The starting design is a 94-residue minibinder against a Roadblock/LC7 domain-containing protein from Candidatus Altarchaeota.

Target sequence: MPESKKESLLRVLKELASIGDIEGSAIVTRDGLLIASDLSADIDAETLAAMSATMVGAAETAVSELKRGTVERVIAEGEQTKLITTGAGPNAVLVSMVNKSANLGLILVEMKRTAHMIEKEME

Starting design: DEVEEQEELEREAVRKLPPPIQEAFESGTLAGLKIIIRWILANYPNLSPSIRAFLRTMLAQVEALEANADPTDPLVQRQIRNYFNALRVIIRKQ

Folding the sequences together gives this model.
């Protein structure tokens, strides 16, 4: 039985969560609209989407002005968690909230793999 | 779909605002963004400290774009759209 696009994206987020240390994740448009989320109920997914997109957009503008390539990911490191974004094709971004103690190397590899799956699903 | 549904809810929230604020949203301009940001800061005294700080930072960034940016740059245009979308979300969640 074929999955809907929404169901496939949710499965992809659940698979990402299974590696542990990811507290939640979301797929957002680069204009800041929520496509799908796997987040605890106390997190406002639509607000996270809008704010993550502003962060990515500002970073993209800054890096472009420096003429040093394009933005692959943005990491905001807080006291208890990291907010990590990675591009998922020309129109979407994958956003994850990650435990402070997480193995960042593994997380970044898995997010890149997940972003490629998202890009393929949205084609 | 969910994106279209979210967009409609945000348009509904904007329709309830004073006409000058609606006009600022419709303008799509940096000047419009400044009007909206200042209005939110003045009219929502119970904003969380983090949302208030976010808005003050956005205002400073809008002023920098107004002074320095190439308005035909697609990245600048997307940044402007991102700011309008963020303001719609903030208003709807109040």
């Amino acid at each position: 039985m074929p999955e809907s696009k929404k169901e496939s994206l949710l499965r992809v987020l659940k698979e990402l969560a299974s590696i542990g240390d990811i507290e939640g994740s979301a797929i957002v448009t680069r204009d800041g609209l929520l496509i799908a989320s796997d987040l605890s109920a106390d997190i406002d997914a639509e607000t996270l989407a809008a704010m993550s997109a502003t962060m990515v957009g500002a970073a993209e503008t800054a890096v472009s002005e420096l003429k040093r390539g394009t933005v692959e990911r943005v990491i905001a490191e807080g006291e208890q968690t990291k907010l990590i974004t990675t591009g998922a094709g020309p129109n979407a971004v994958l956003v994850s909230m990650v435990n402070k103690s997480a193995n960042l190397g593994l997380i970044l590899v898995e997010m890149k793999r997940t972003a490629h799956m998202i890009e393929k699903e949205m084609e | 779909d969910e994106v279209e549904e979210q967009e409609e809810l945000e348009r509904e929230a904007v329709r309830k605002l004073p006409p000058p604020i609606q006009e600022a949203f419709e303008s799509g301009t940096l000047a419009g963004l400044k009007i909206i940001i200042r209005w939110i800061l003045a009219n929502y005294p119970n904003l969380s400290p983090s949302i208030r700080a976010f808005l003050r930072t956005m205002l400073a960034q809008v002023e920098a774009l107004e002074a320095n940016a190439d308005p035909t740059d697609p990245l600048v245009q997307r940044q402007i759209r991102n700011y309008f979308n963020a303001l719609r979300v903030i208003i709807r969640k109040q």

The binder's helix 5 lies along the target helix that includes Glu46, Ala50, Thr54 and Thr61, and reaches the target loop bearing Arg30 and Asp31. Binder helix 1 covers target Leu33, while helix 4 meets target Met51 and Thr54. All structures and binding outcomes here are computed rather than measured. Each mutant is made from and compared with the current lead, initially this design.

## Mutant 1: L59Y

Binder Leu59, in helix 4, makes no lasting contact with the target. Does L59Y weaken binding?

No, predicted binding is about the same, and the starting design stays. Tyr59 does not engage the target either, which probably explains the indifference.

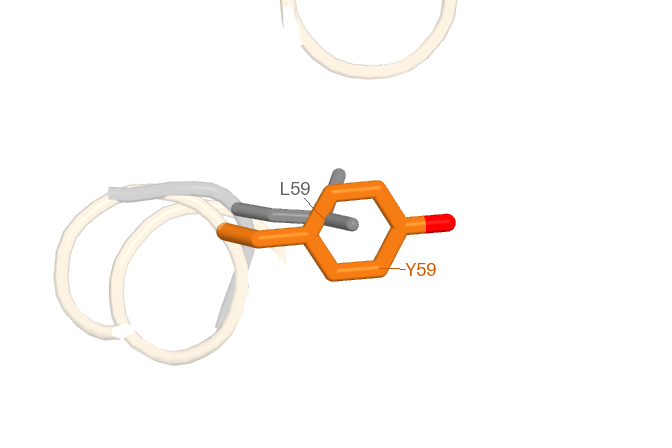
L59Y, with the old side chain gray and the new one orange; target residues, blue in close-ups, are too distant to appear here. Only one of the repeated predictions is pictured each time, with dashes for its possible hydrogen bonds; only those that persist from model to model count as bonds in the text.

## Mutant 2: V3A, L30F, N82Q

Binder Val3 rests on target Leu33, and binder Leu30 lies off the interface. Asn82, in helix 5, hydrogen-bonds to the backbone of target Arg30 and Ala53 and nestles against Asp31, Ala53 and Thr54. What is the net effect of V3A, L30F and N82Q?

Essentially none is predicted, and the mutant is set aside. Ala3 only grazes target Leu33 and Leu34, Phe30 stays clear, and Gln82 keeps the asparagine's partners. The substitutions could each be neutral, or could cancel out.

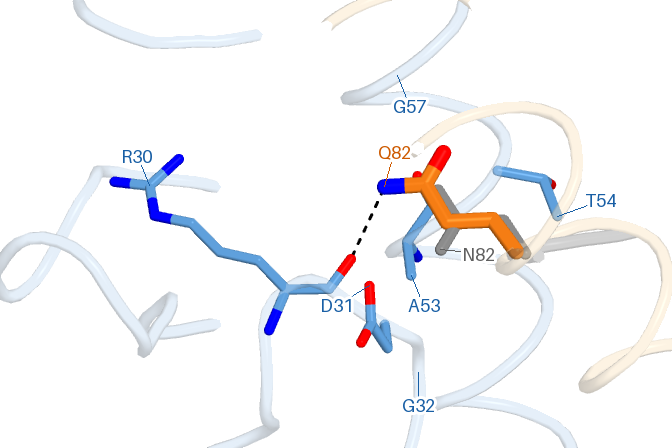
N82Q beside target Arg30, Asp31, Ala53 and Thr54.

## Mutant 3: N82Q

Binder Asn82 bridges the target's loop and helix through the backbone of Arg30 and Ala53. Is binding preserved with N82Q alone?

It is preserved and greatly improved in the prediction, making this the current lead. Gln82 has the same partners, so its extra methylene may let the amide reach them with less strain. By inference, V3A, L30F or both masked this gain earlier.

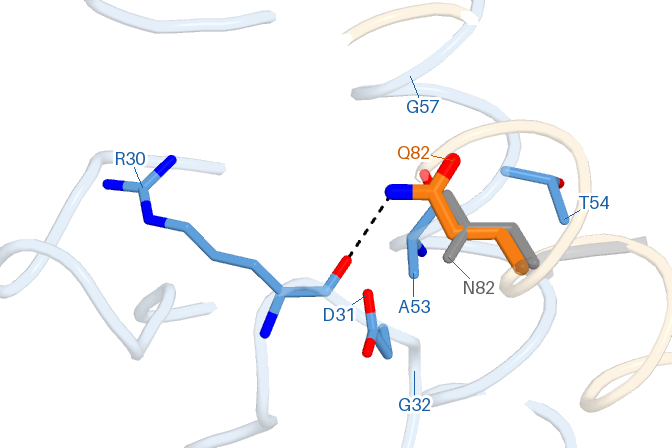
N82Q among target Arg30, Asp31, Gly32, Ala53, Thr54 and Gly57.

## Mutant 4: E2R, Q82Y, V89F

Binder Glu2 forms a salt bridge with target Lys6, Gln82 links the target's loop and helix, and Val89 sits against target Glu46, Thr47 and Ala50. Do E2R, Q82Y and V89F make a weaker binder?

Yes, far weaker by prediction, and they are dropped. The complex cannot be modelled reliably, so the new contacts are unknown. Aromatic rings at two close-fitting helix 5 positions may crowd the interface.

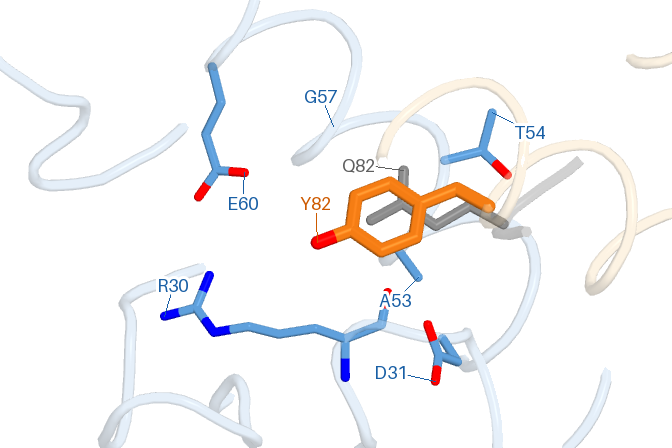
Q82Y with target Arg30, Asp31, Ala53, Thr54 and Glu60.

## Mutant 5: F54L, N85I

Binder Phe54, in helix 4, covers target Met51 and Thr54, while binder Asn85 hydrogen-bonds to the backbone of target Asp31. What is the net effect of F54L and N85I?

Computed binding hardly moves, so the current lead stands. Leu54 retains only target Met51, Ile85 leans on target Asp31 and Leu33, and binder Val89 leaves target Ala50. New nonpolar contact may offset the losses.

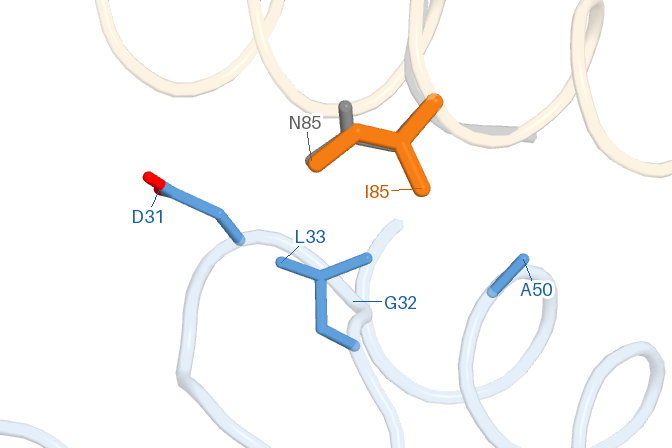
N85I near target Asp31, Gly32, Leu33 and Ala50.

## Mutant 6: K93R

Binder Lys93, at the end of helix 5, lies against target Asp44 and Glu46 and forms salt bridges with both. Is binding preserved with K93R?

No, predicted binding is reduced, and lysine stays. Arg93 keeps the salt bridges without the close packing; binder Gln6 also loses target Leu33, and binder Val89 loses target Thr47. Shape appears to matter here as well as charge.

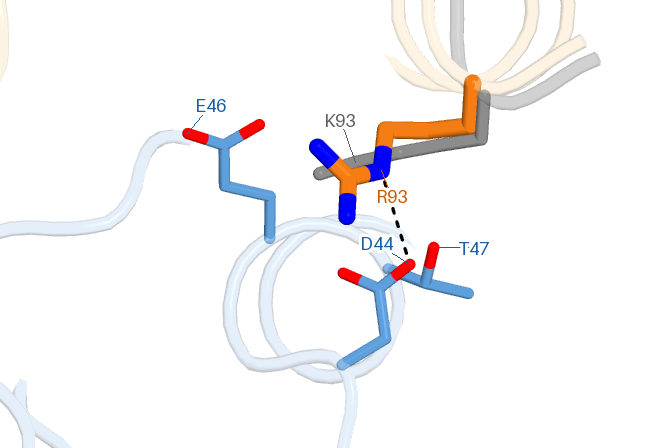
K93R with target Asp44, Glu46 and Thr47.

## Mutant 7: E2R, M58A

Binder Glu2 pairs with target Lys6, whereas Met58, in helix 4, has no regular target partner. Do E2R and M58A weaken binding?

No, they are predicted to strengthen it, and both join the current lead. Arg2 lies against target Leu34 and Ile35, despite the like charge of Lys6 nearby, and binder Val89 loses target Thr47. The gain could reflect the new packing or an effect of Ala58 within the binder.

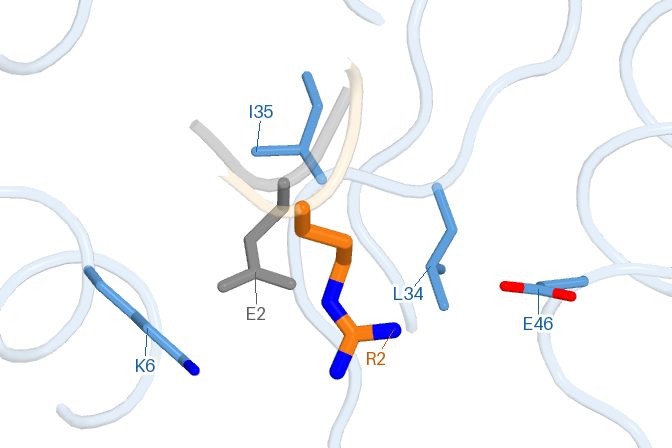
E2R near target Lys6, Leu34, Ile35 and Glu46.

## Mutant 8: R81G

Binder Arg81, in helix 5, presses against target Asp31 and forms a salt bridge with it. What is the net effect of R81G?

A loss in binding is predicted, so arginine remains. Gly81 has no side chain to reach the target. Losing the charge pair is the likely cause, and glycine may also loosen the helix.

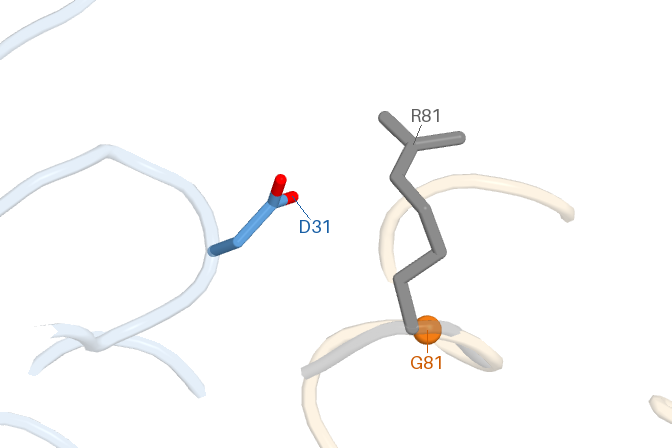
R81G opposite target Asp31.

## Mutant 9: Q6R, R78N

Binder Gln6 touches target Leu33 and Glu46. Binder Arg78 lies against the similarly charged target Arg30 and pairs with Asp31. Is binding preserved with Q6R and R78N?

No, modelled binding falls sharply, and neither is kept. Arg6 holds only target Leu33, and Asn78 disengages. Binder Arg2 and Val3 lose packing, and Gln82 loses its hydrogen bond to target Ala53, suggesting that both helices 1 and 5 are disturbed.

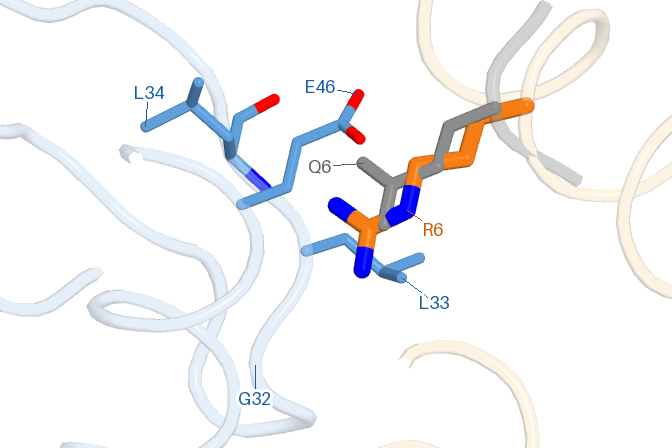
Q6R beside target Gly32, Leu33, Leu34 and Glu46.

## Mutant 10: E10Q, F54P, A86G

In the binder, Glu10 grazes target Leu33, Phe54 covers target Met51 and Thr54, and Ala86 brushes target Ala50 and Thr54. Do E10Q, F54P and A86G make a weaker binder?

Yes, by prediction, so the current lead is unchanged. Gln10 and Gly86 make only faint contact, and Pro54 has no stable partner. Binder Tyr83 and Ile90 lose target Thr54 and Met51, respectively. Proline and glycine both tend to destabilize helices, which may compound the lost packing.

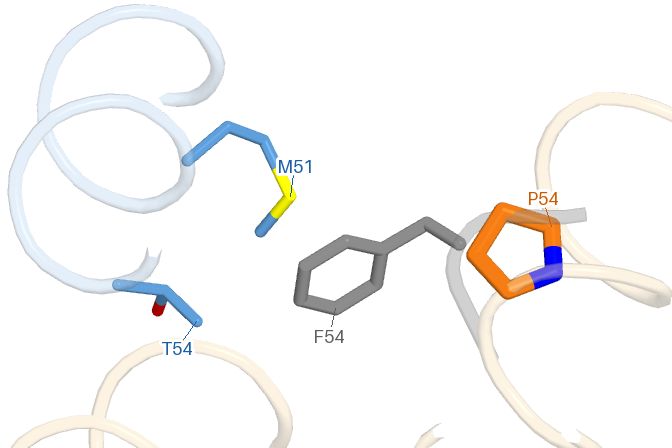
F54P with target Met51 and Thr54.

## Mutant 11: R2E, Q79L, I90Y

In the binder, Arg2 rests on target Leu34 and Ile35, Gln79 touches target Gly57 and hydrogen-bonds to Thr61, and Ile90 meets target Met51. What is the net effect of R2E, Q79L and I90Y?

The predicted loss is large, and the mutant is dropped. Glu2 scarcely reaches target Lys6, Leu79 lies on target Gly57 and Ala58, and Tyr90 loses contact. Leucine's inability to replace the hydrogen bond is one plausible contributor.

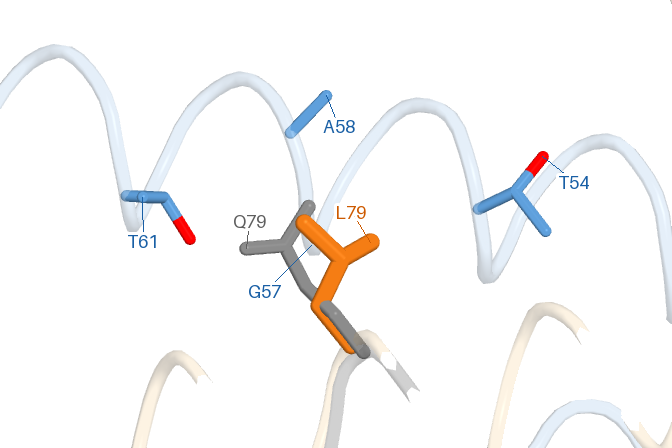
Q79L near target Thr54, Gly57, Ala58 and Thr61.

## Mutant 12: R15A

Binder Arg15, in helix 1, lies outside the interface. Is binding preserved with R15A?

Yes, it is essentially preserved in the model, and the current lead stays. Ala15 is also out of contact, so the long charged side chain seems dispensable.

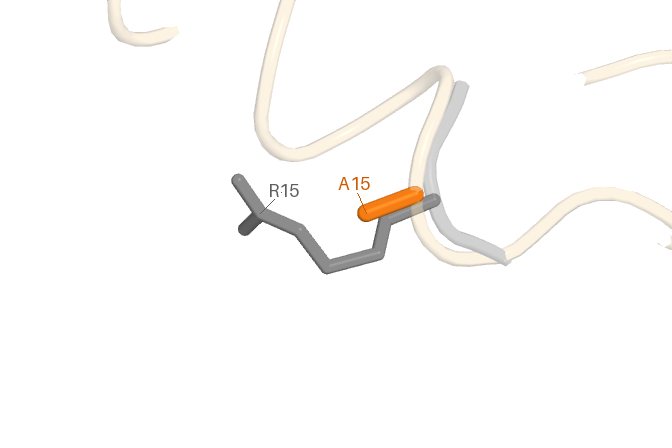
R15A, with no target residue near enough to draw.

## Mutant 13: E10N, Q61E, I91V

In the binder, Glu10 skims target Leu33, Gln61 in helix 4 skims target Ala58, and Ile91 in helix 5 has no target partner. Do E10N, Q61E and I91V weaken binding?

No, predicted binding is stronger, and all three enter the current lead. Asn10 still only skims target Leu33, while Glu61 and Val91 make no lasting contact. Binder Gln6 gains packing with target Leu34, and binder Ile90 loses target Met51. These contacts do not clearly explain the gain.

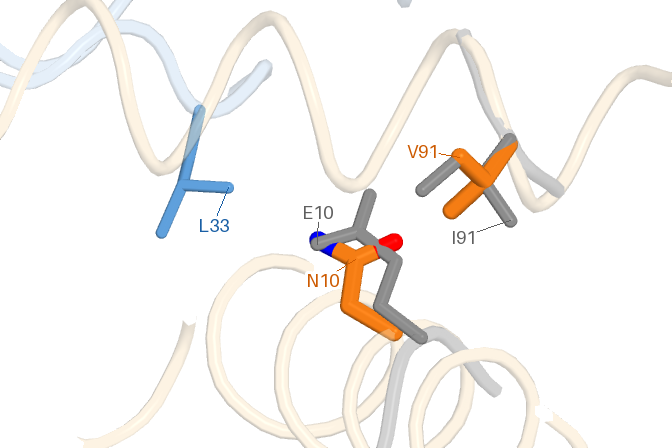
E10N and I91V, with target Leu33.

## Mutant 14: N10F, R15K

Binder Asn10 lightly touches target Leu33, and binder Arg15 is clear of the target. What is the net effect of N10F and R15K?

Computed binding declines, and neither is adopted. Phe10 settles on target Leu33, while Lys15 stays clear. Binder Ile90 regains target Met51, but binder Val89 loses target Ala50. Since position 15 tolerated alanine, the ring is the likelier cause, perhaps by shifting how the binder sits.

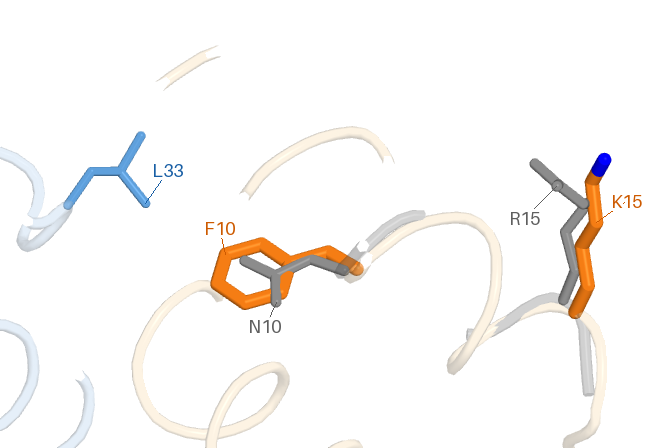
N10F and R15K, with target Leu33.

## Mutant 15: R2E, A67R

Binder Arg2 now rests on target Leu34, and Ala67, in helix 4, is off the interface. Is binding preserved with R2E and A67R?

Yes, it is predicted to be about equal, so the current lead holds. Glu2 pairs with target Lys6, Arg67 finds no partner, and binder Lys93 loses its salt bridge to target Glu46. Position 2 seems to accept either charge, hinting that M58A contributed to the gain in mutant 7.

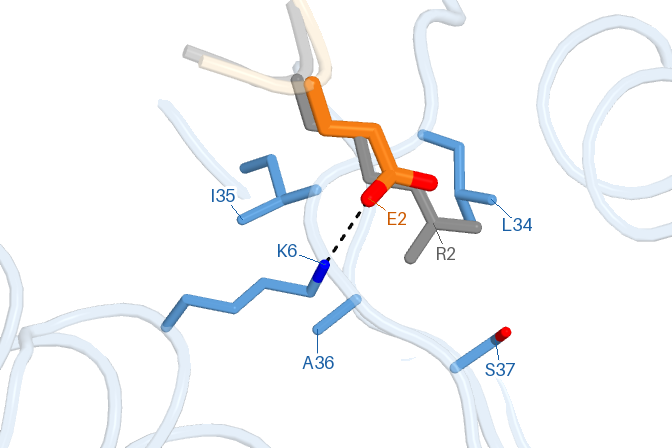
R2E near target Lys6, Leu34 and Ile35.

## Mutant 16: I51N, R78N, R92Y

Binder Ile51 brushes target Thr47 and Met51. Binder Arg78 and Arg92 form salt bridges with target Asp31 and Glu46, respectively. Do I51N, R78N and R92Y make a weaker binder?

Yes, weaker binding is expected, and they are discarded. Asn51 keeps the light contacts, but Asn78 and Tyr92 disengage. Binder Gln6 loses target Leu33 and Leu34, although binder Arg2 picks up target Glu46. Removing positive charges opposite acidic residues probably contributes.

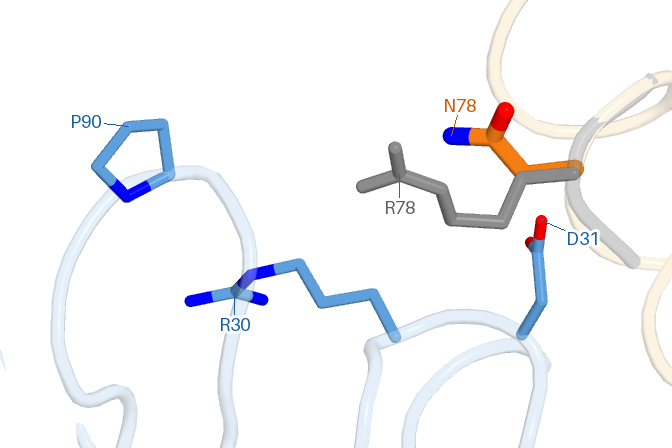
R78N with target Arg30, Asp31 and Pro90.

## Mutant 17: Q6F, Q82N, N85H

Binder Gln6, Gln82 and Asn85 all hydrogen-bond to the target backbone: the first at Leu34, the second at Arg30 and Ala53, the third at Asp31. What is the net effect of Q6F, Q82N and N85H?

A large loss is predicted, and the current lead stays. Phe6 touches only target Glu46, Asn82 lets go of target Ala53 and Thr54, and His85 bonds to the backbone of target Gly32 instead. Given mutant 3, shortening residue 82 likely explains part of the drop.

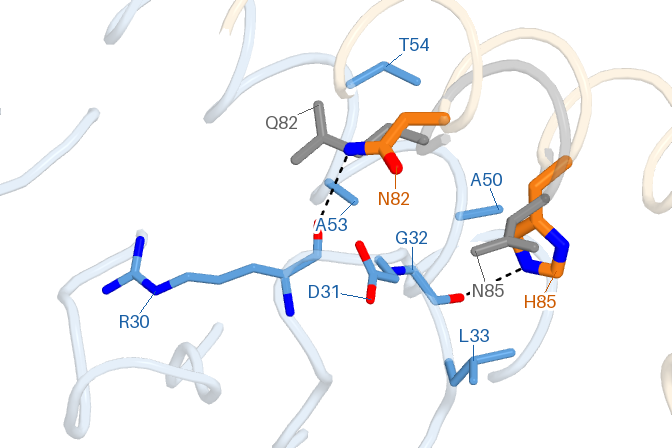
Q82N and N85H among target Arg30, Asp31, Gly32, Ala50 and Ala53.

## Mutant 18: A64V, N68H, Y83K

Binder Ala64 and Asn68, in helix 4, lie off the interface, while Tyr83, in helix 5, leans on target Thr54. Is binding preserved with A64V, N68H and Y83K?

No, it is reduced in the prediction, and none is kept. No new side chain engages the target; binder Gln6 and Lys93 also lose packing with target Leu33 and Glu46, respectively. The missing aromatic cover on target Thr54 is a plausible cause.

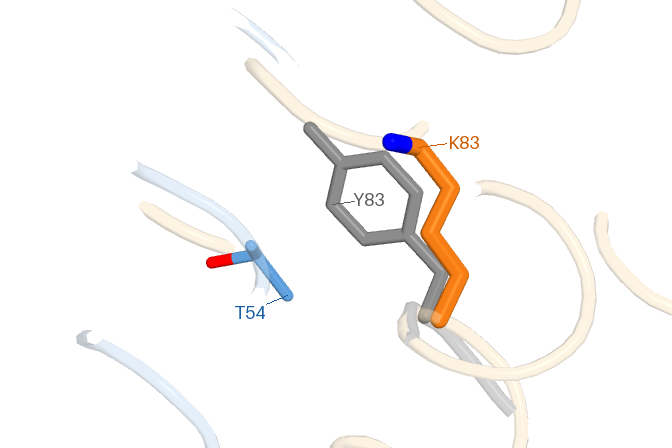
Y83K beside target Thr54.

## Mutant 19: Q79T

Binder Gln79 lies over target Gly57 and hydrogen-bonds to Thr61. Does Q79T weaken binding?

Yes, predicted binding is far weaker, so glutamine stays. Thr79 keeps the hydrogen bond but loses target Gly57. Binder Leu75 also leaves target Glu60, and binder Arg78 loses its salt bridge to target Asp31. The short, branched threonine may make its bond only by pulling its neighbors out of position.

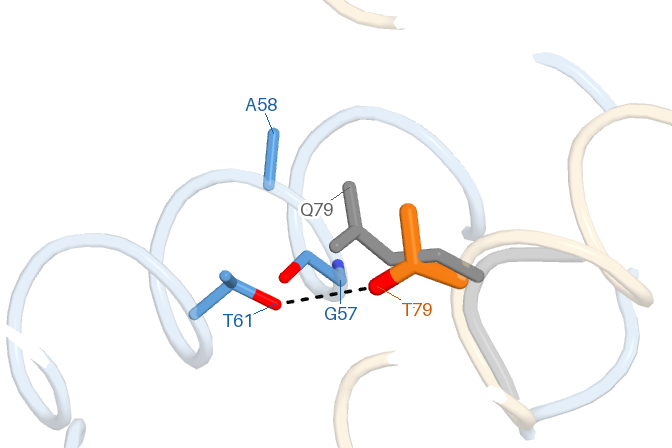
Q79T with target Gly57, Ala58 and Thr61.

## What this target wants from a binder

The best design is mutant 13, which carries E2R, E10N, M58A, Q61E, N82Q and I91V. It is predicted to bind far better than the starting design, through a confidently modelled interface.

Final design: DRVEEQEELNREAVRKLPPPIQEAFESGTLAGLKIIIRWILANYPNLSPSIRAFLRTALAEVEALEANADPTDPLVQRQIRQYFNALRVIVRKQ

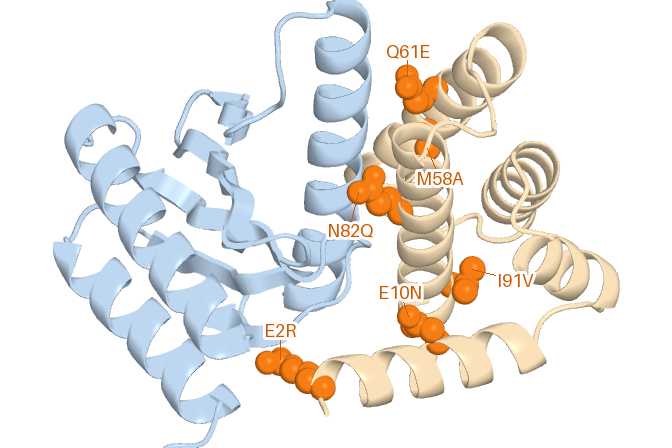
The final complex, with the target pale blue, the binder pale orange and side chains that differ from the start as orange spheres.

The predictions favor an interface carried by binder helix 5, with long, unbranched amides at Gln79 and Gln82 reaching target Thr61 and the backbone of Arg30 and Ala53. They also favor positive side chains opposite the target's acids: binder Arg81 for Asp31, and lysine rather than arginine at 93 for Asp44 and Glu46. Single substitutions support each of these choices.

Combined substitutions suggest, less firmly, keeping binder Arg78 and Arg92 for their salt bridges, Gln6 and Val3 against the target's Leu33 loop, and nonpolar or aromatic cover from positions 54 and 83 over target Met51 and Thr54. Binder positions 2, 15 and 59 appear more tolerant.

The predictions disfavor shortening the glutamines at 79 and 82 and, more tentatively, placing proline or glycine in interface helices or aromatic rings at 10, 82 and 89. Keeping a hydrogen bond or a charge does not by itself preserve predicted binding, so side-chain length and shape appear to need matching too.